# Edits to a minibinder against a Triparma mitochondrial carrier protein

The target is a mitochondrial carrier protein from Triparma, or possibly one domain of it.

Target sequence: MDPSDQQRIAQESFASIFAGVAATLTGHPLDIAKVLQQTGRKSVSSAVLSNPFRGLGPPIFSSASTTLVTFSLFNNLYYSPLTNGFIAGLGTAIITTPLDLLKIRQQLNKASLTSLVSSGSISSISSKLFNGFSVNCLREGIFTSVYLGIYKEIRPTQPTLLQIILASSSTGAVAWVASYPFDVIKTLQQSEGITITSAFNRVYSQHDTWKGFFRGCGVGTVRAILVTGSRLAVYEYIMANVQ

Starting binder sequence: DDDDDDGKDVAKKLLKLYKKAVKDNNLNPRQVAFEILIEMNLAFDEGGSFKVFLDLLKAYIKA

The two are predicted to dock like this:
Amino acid sequence: MDPSDQQRIAQESFASIFAGVAATLTGHPLDIAKVLQQTGRKSVSSAVLSNPFRGLGPPIFSSASTTLVTFSLFNNLYYSPLTNGFIAGLGTAIITTPLDLLKIRQQLNKASLTSLVSSGSISSISSKLFNGFSVNCLREGIFTSVYLGIYKEIRPTQPTLLQIILASSSTGAVAWVASYPFDVIKTLQQSEGITITSAFNRVYSQHDTWKGFFRGCGVGTVRAILVTGSRLAVYEYIMANVQ
Amino acid sequence: DDDDDDGKDVAKKLLKLYKKAVKDNNLNPRQVAFEILIEMNLAFDEGGSFKVFLDLLKAYIKA
């Protein structure tokens, strides 16, 4: 490997890992608050106040590895920034599709890893793990194209920290809204095991308009602002200050 | 007290791995990044906290 490429790839990879950790740390209190709201446990709230970042290992590993893959793909393609973002999103979807499925179904107590594996063939296991893959490709492709692609186009040559946060948070919020209908459909497919058409019809019939695909989007936008802003802020800071 | 020392020791180890990945053309930088992720994840699993992350970041900035 060329020595200049060795240094650049190492810096990008390191910055990506730390960016993913930062994203998890900023989003995790909101995730804990959501769990407390859903369970209503008084003793759990006392424990969370003493250590609000408990149980961070698995989320950190997932977020940091995903960020490494996404940013590695984005930074090593030579098309337009929007195209690079979309392709990076497609690659990211390969990783996030099975992870999101397992997370969603475990939350619903519908499947264990054992029951999934016991279904038999490698082909059958693969098709179950990749339920919703096509829609997740659109979700991740659109999100990453807007988040990273537009960010790269609006980024100043030597941005201040504030410029990085504002640009990344704004593109992150827009990316969240733009990808949200696909997130809704994918989540229904993975939670219920239904087709794209059935998921679409369920959302549309419940709300009688296309606006139903955006119900609840505002709640996630606040989280997206914090997560996407912190991710690129940490990434850019490390790339500028660590050799 | 021990938390501060543990965080600094992990940060020194991770910085050493990073510097090795930058200079050694025979190493795969993405594989070394994965090793760094494993070490960070272990630090958080051992009762690690936001403080551990801040200590790691501070050590890297000072280097």

Every structure and outcome described here is a model prediction, and none is an experimental result.

## Y to R at position 18, F to L at position 50

The computed result for Y to R at position 18 with F to L at position 50 is essentially unaltered binding. In the binder's first helix, Y18 lies against target A10, Q11, F14, V242 and Q243, hydrogen bonding to the Q243 backbone. R18 keeps only F14, which binder A21 and A33 now also reach. In the third helix, F50 meets target L25 and F53, whereas the smaller L50 just grazes L25. Gains and losses may cancel, and the starting design remains the baseline.

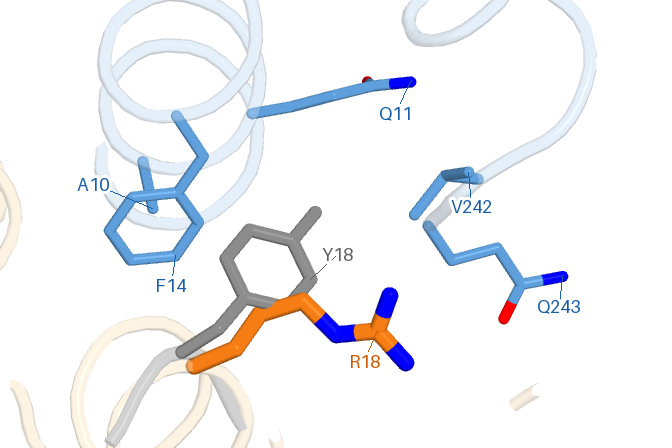
Y to R at position 18, with the old side chain gray, the new one orange, and target A10, Q11, F14, V242 and Q243 blue. Dashes in these pictures mark polar contacts in a single prediction; the text counts only contacts that most of the models share.

## L to S at position 27, A to I at position 33

The mutant with L to S at position 27 and A to I at position 33 shows reduced predicted binding. In the baseline, the backbone of loop residue L27 hydrogen bonds to target Q6, and A33 in the second helix sits against target S13. The mutant has no reliably modelled placement. Branched isoleucine may crowd a close approach, or serine may unsettle the loop. Neither is kept.

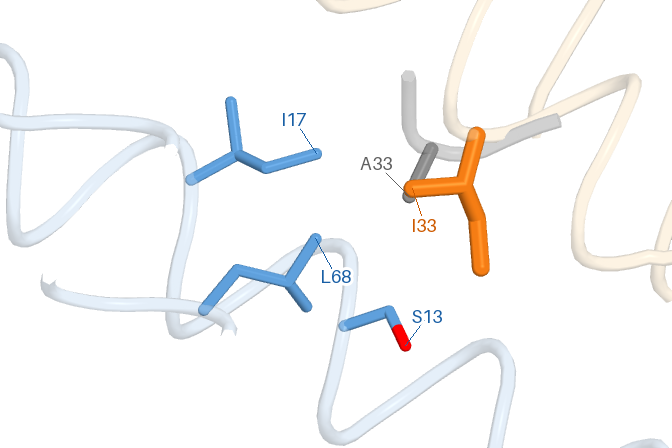
A to I at position 33, near target S13, I17 and L68.

## Y to R at position 18, D to E at position 45

With Y to R at position 18 and D to E at position 45, the binder is expected to grip the target more tightly than the baseline does. R18 again retains only target F14, while binder A21, V32 and A33 join it around that ring. Flexible arginine may let the helices settle closer there. E45, like D45, only brushes target G57 and P58. The credit cannot be divided here, and both edits enter the baseline.

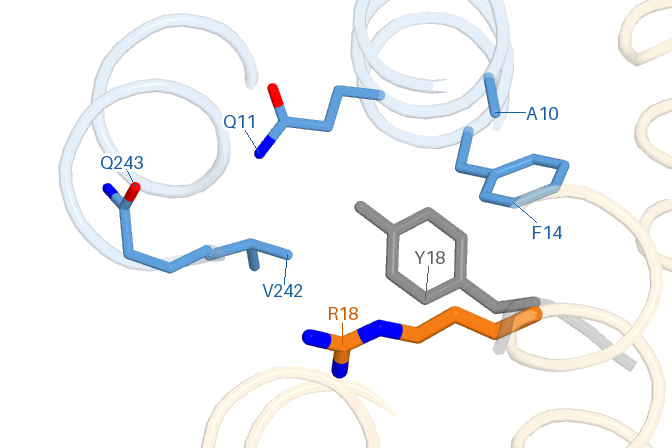
Y to R at position 18, among target A10, Q11, F14, V242 and Q243.

## R to F at position 30, I to K at position 61

Built from this baseline, the mutant with R to F at position 30 and I to K at position 61 is predicted to be a far weaker binder. Binder R30 lies along target I9 and hydrogen bonds to S72, while binder I61 rests on target Y237 and V242. The mutant's position on the target is uncertain. Phenylalanine cannot make that hydrogen bond, and lysine brings charge to a largely nonpolar patch. Either could be costly, and both are dropped.

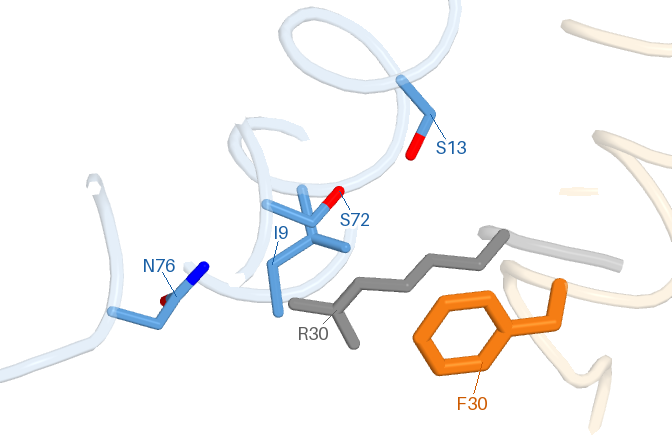
R to F at position 30, near target I9, S13, S72 and N76.

## I to V at position 61

For predicted binding, I to V at position 61 is beneficial. Near the end of the third helix, valine preserves isoleucine's contacts with target Y237 and V242 and adds N241. It is still branched and nonpolar but one carbon smaller, which plausibly allows a closer seat against the target's C-terminal end. V61 is carried forward.

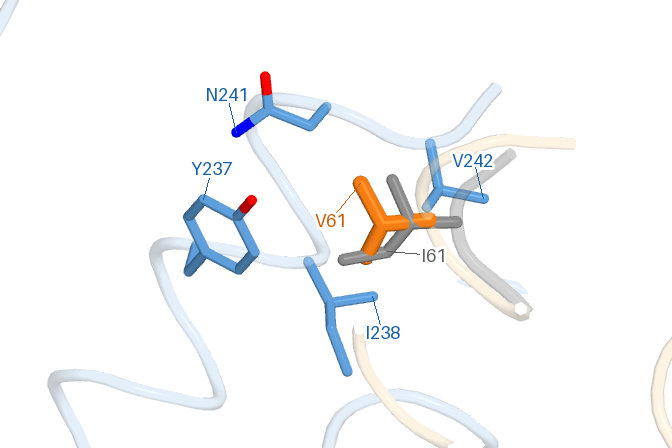
I to V at position 61, beside target Y237, I238, N241 and V242.

## N to P at position 25, S to T at position 49

Placed in the baseline, N to P at position 25 and S to T at position 49 shift computed binding favorably. P25, like N25, only skims target Q6, but proline may stiffen the binder's loop. S49 hardly reaches target L25, whereas T49, with its extra methyl group, meets target F53. Binder F53 meanwhile loses target V234. Either edit could supply the gain, and both are kept.

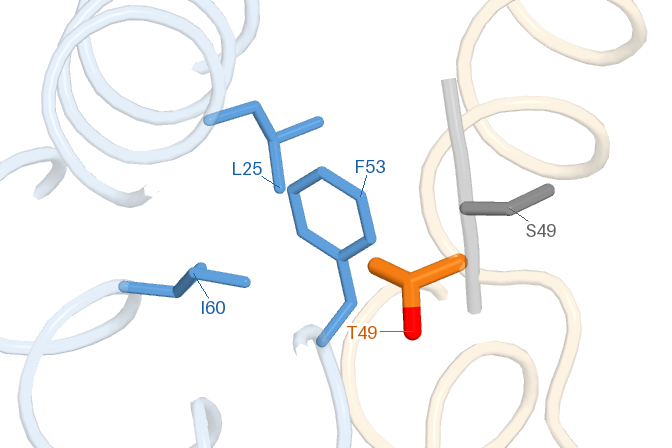
S to T at position 49, near target L25, F53 and I60.

## D to K at position 6, I to R at position 38

The calculation for D to K at position 6 with I to R at position 38 gives about the same binding. Binder position 6 makes no lasting target contact with either charge, and position 38 only grazes target F61 with either side chain. Binder N41 trades its hydrogen bond to the target G57 backbone for contact with F61. These peripheral sites seem to tolerate positive charge, and the baseline stands.

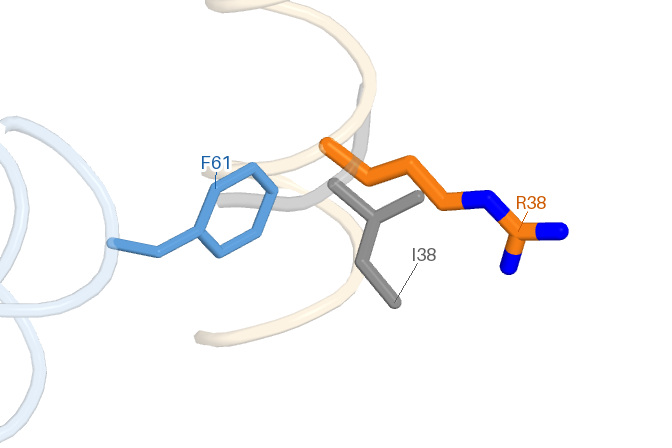
I to R at position 38, beside target F61.

## R to Y at position 18, F to M at position 34

The mutant with R to Y at position 18 and F to M at position 34 shows greatly reduced predicted binding. R18 touches target F14 and V242, and tyrosine adds A10, Q11 and the Q243 backbone hydrogen bond. M34 keeps phenylalanine's contacts with target S65 and L68 and adds F61. Yet binder A21, V32 and A33 all lose target F14, which may outweigh these additions. The pair is discarded.

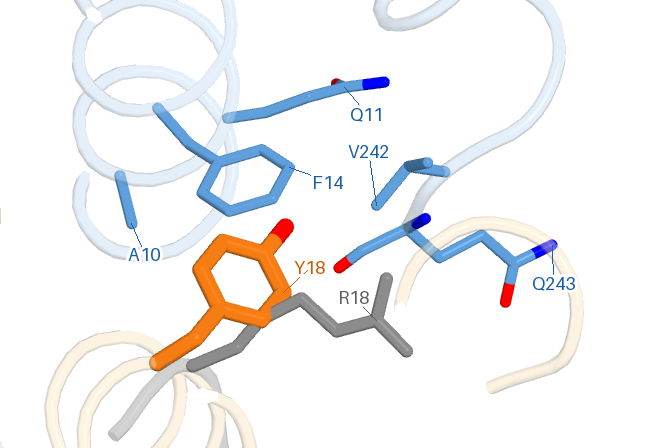
R to Y at position 18, among target A10, Q11, F14, V242 and Q243.

## L to N at position 56

Once L to N at position 56 is made, the binder is expected to hold the target far more loosely. L56, in the third helix, lightly touches target F18. Asparagine makes fuller contact, while binder N41 loses its hydrogen bond to target G57. A polar amide probably suits this aromatic neighbor poorly, and asparagine also favors helices less than leucine does. L56 stays.

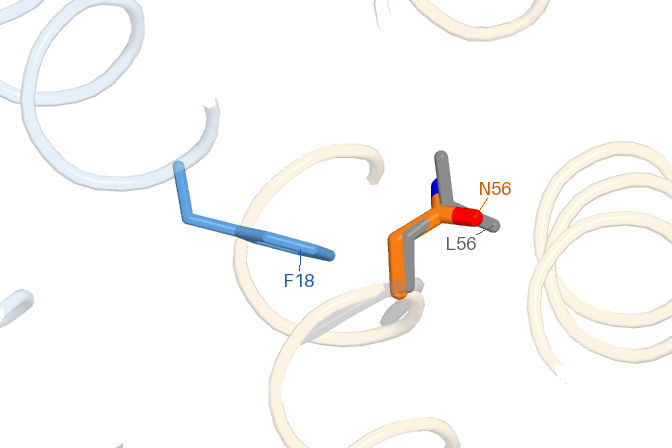
L to N at position 56, beside target F18.

## N to H at position 41, F to M at position 53

Made from the same baseline, the mutant with N to H at position 41 and F to M at position 53 is a much weaker binder in the prediction. Binder N41 hydrogen bonds to the target G57 backbone, and binder F53 covers target F18, V21, A22 and L25. No trustworthy arrangement emerges for the mutant. Methionine may not replace the ring's broad face, or histidine may be too bulky beside G57. Neither is retained.

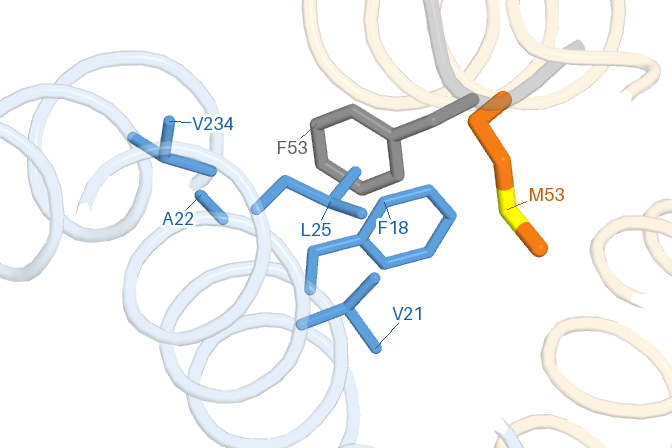
F to M at position 53, with the mutant laid onto the earlier design's pose, near target F18, V21, A22 and L25.

## F to E at position 34, L to F at position 37

For modelled binding, F to E at position 34 with L to F at position 37 is strongly detrimental. In the baseline's second helix, F34 leans on target S65 and L68, and L37 nestles among target I17, F61 and A64. The mutant cannot be placed with confidence. Glutamate would bring charge beside L68, and phenylalanine may overfill the space leucine occupies. The baseline is unchanged.

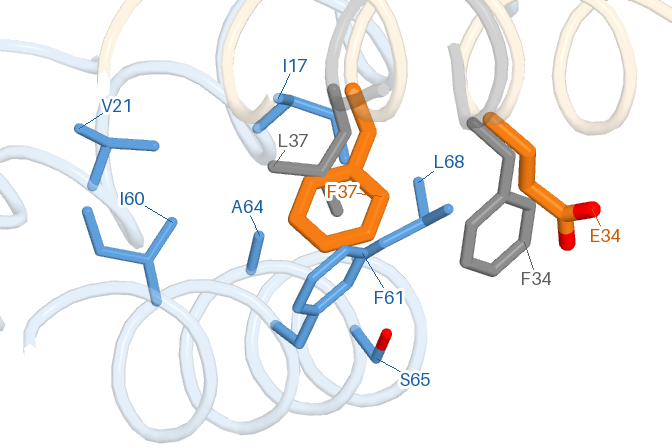
L to F at position 37 and F to E at position 34, near target I17, F61, A64, S65 and L68.

## R to W at position 18, L to M at position 37

Introduced into the baseline, R to W at position 18 and L to M at position 37 shift predicted binding very unfavorably. The mutant finds no dependable pose, so its contacts are unknown. Tryptophan may crowd target F14 and V242, where R18 lies, and unbranched methionine may fit target I17, F61 and A64 less well than leucine. Both edits are set aside.

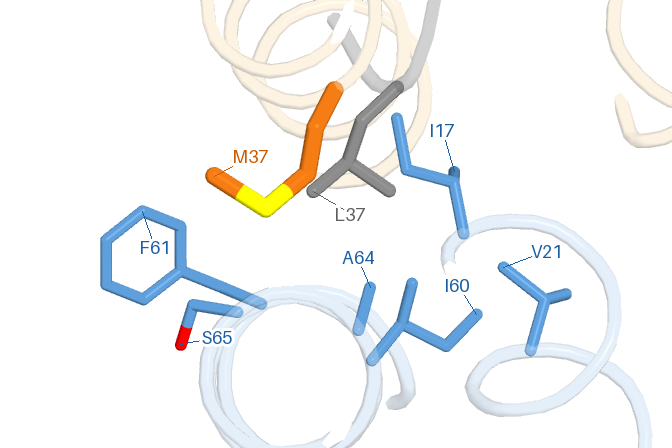
L to M at position 37, among target I17, V21, I60, F61, A64 and S65.

## L to I at position 56

The computed outcome of L to I at position 56 is weaker binding. Isoleucine engages target F18 more than leucine does, but binder Y60 loses target F14. Branching next to the backbone may disturb the third helix. Since asparagine also adds contact and fares poorly, leucine's shape and helix preference seem to matter more than touching F18. L56 remains.

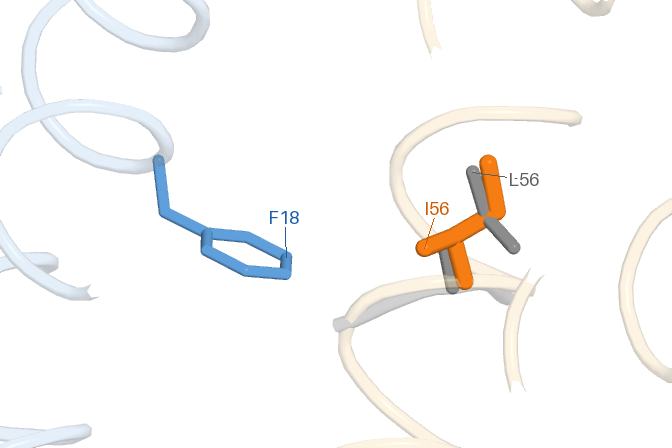
L to I at position 56, beside target F18.

## R to Y at position 18

The mutant with only R to Y at position 18 shows sharply reduced predicted binding. Tyrosine keeps target F14, gives up V242, and gains A10 and the Q243 backbone hydrogen bond. Once again, binder A21, V32 and A33 lose target F14, suggesting that the ring prevents their close approach. This edit alone could account for the earlier loss when it is paired with M34. R18 is retained.

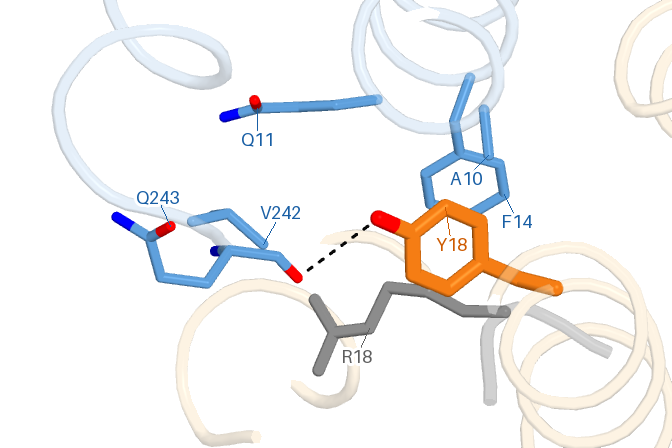
R to Y at position 18, among target A10, Q11, F14, V242 and Q243.

## L to Q at position 14, F to L at position 53

With L to Q at position 14 and F to L at position 53, the binder is predicted to grip much more loosely. Binder L14 only skirts target F18, whereas binder F53 spans target F18, V21, A22 and L25. The mutant's docking is unresolved. Both mutants lacking the ring at position 53 fare badly, but each has a second edit, and polar glutamine could also unsettle the first helix. The pair is dropped.

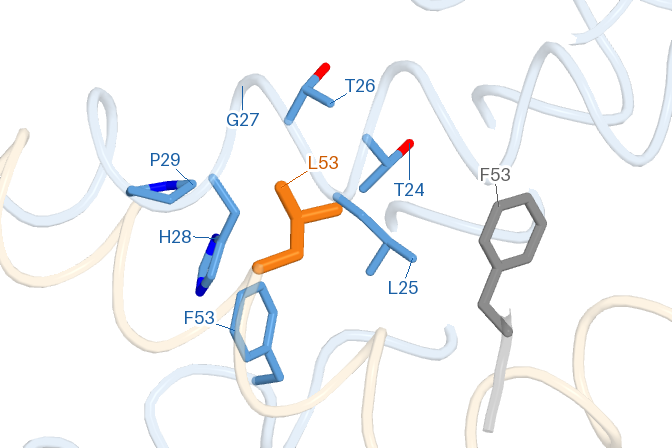
F to L at position 53, with the mutant laid onto the earlier design's pose, near target T24, L25, T26 and F53.

## I to A at position 36

Derived from the baseline, the mutant with I to A at position 36 is computed to be about equally strong. Alanine still touches target F14 from the second helix, and binder L17 now reaches that ring too, perhaps compensating for the lost bulk. Binder L27 loses its hydrogen bond to target Q6, and A33 loses target I17. With no clear gain, I36 stays.

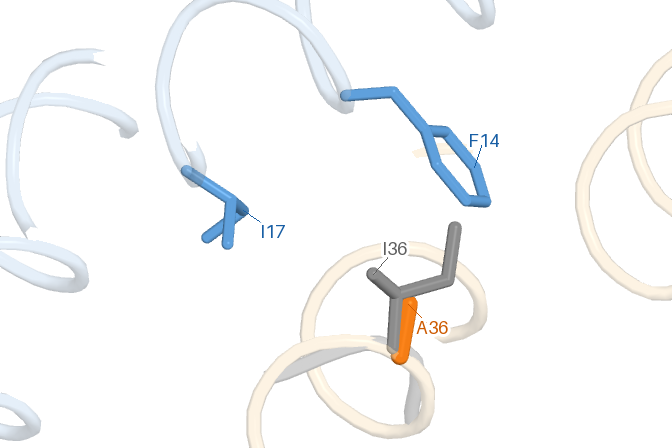
I to A at position 36, beside target F14 and I17.

## L to V at position 14

For expected binding, L to V at position 14 is beneficial. Leucine grazes target F18, while valine has no persistent target contact. Elsewhere, binder L56 settles on target F18, I38 and N41 meet target F61, and N41 loses its G57 hydrogen bond. The effect appears indirect, perhaps because a smaller nonpolar side chain lets the binder's helices adjust. V14 joins the baseline.

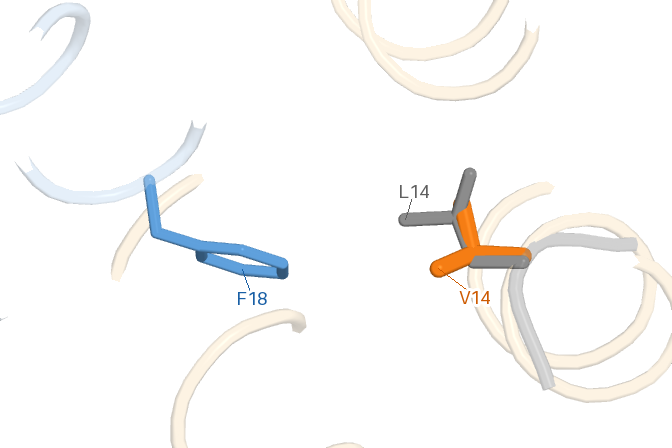
L to V at position 14, near target F18.

## R to V at position 30, F to M at position 34

Added to the new baseline, R to V at position 30 and F to M at position 34 leave predicted binding about where it was. R30 lies on target I9, while V30 only brushes S13 and L68. M34 touches target S65 and L68 more lightly than phenylalanine and grazes I17. Binder P29 loses target Q6. The thinner contacts do not explain the steady outcome, and the baseline is kept.

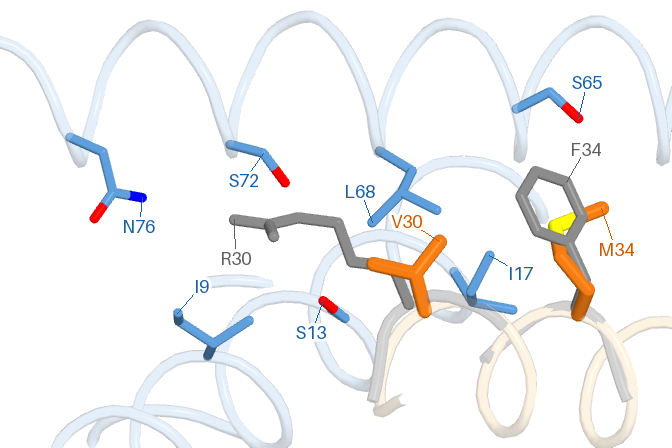
R to V at position 30 and F to M at position 34, near target I9, S13, I17, S65 and L68.

## The resulting design and the target's preferences

The best design carries L to V at position 14, Y to R at position 18, N to P at position 25, D to E at position 45, S to T at position 49 and I to V at position 61. It is predicted to bind far better than the start, with a confidently modelled interface.

Final binder sequence: DDDDDDGKDVAKKVLKLRKKAVKDPNLNPRQVAFEILIEMNLAFEEGGTFKVFLDLLKAYVKA

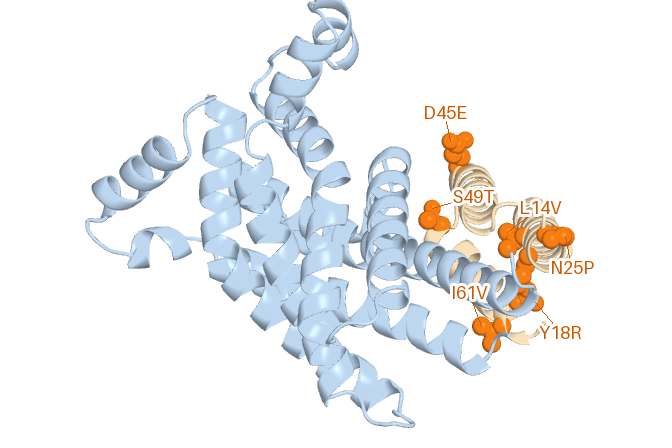
The final complex, with the target pale blue, the binder pale orange, and side chains that differ from the start as orange spheres.

The predictions favor a mostly nonpolar, closely fitted binding face. Target F14 is surrounded by binder R18, A21, V32, A33, I36 and Y60. Binder L37 sits among target I17, F61 and A64, and binder F53 covers target F18, V21, A22 and L25. Binder L57, Y60 and V61 hold the target's C-terminal stretch, while the backbones of A21, D24 and L27 hydrogen bond to target Q6.

Single edits give the firmest preferences: arginine over tyrosine at binder position 18, valine over leucine at 14, valine over isoleucine at 61, and leucine over asparagine or isoleucine at 56. Paired edits suggest, less certainly, keeping a small residue at 33, leucine at 37 and an aromatic ring at 53, and avoiding charge at 34 and 61. P25, E45 and T49 accompany predicted gains without being isolated. Positions 6, 36 and 38 tolerate the changes tried, as do 30 and 34 when given valine and methionine together.

Above all, the predictions favor side chains that let their neighbors fit, and they disfavor one that gains contacts for itself while the residues around target F14 lose theirs.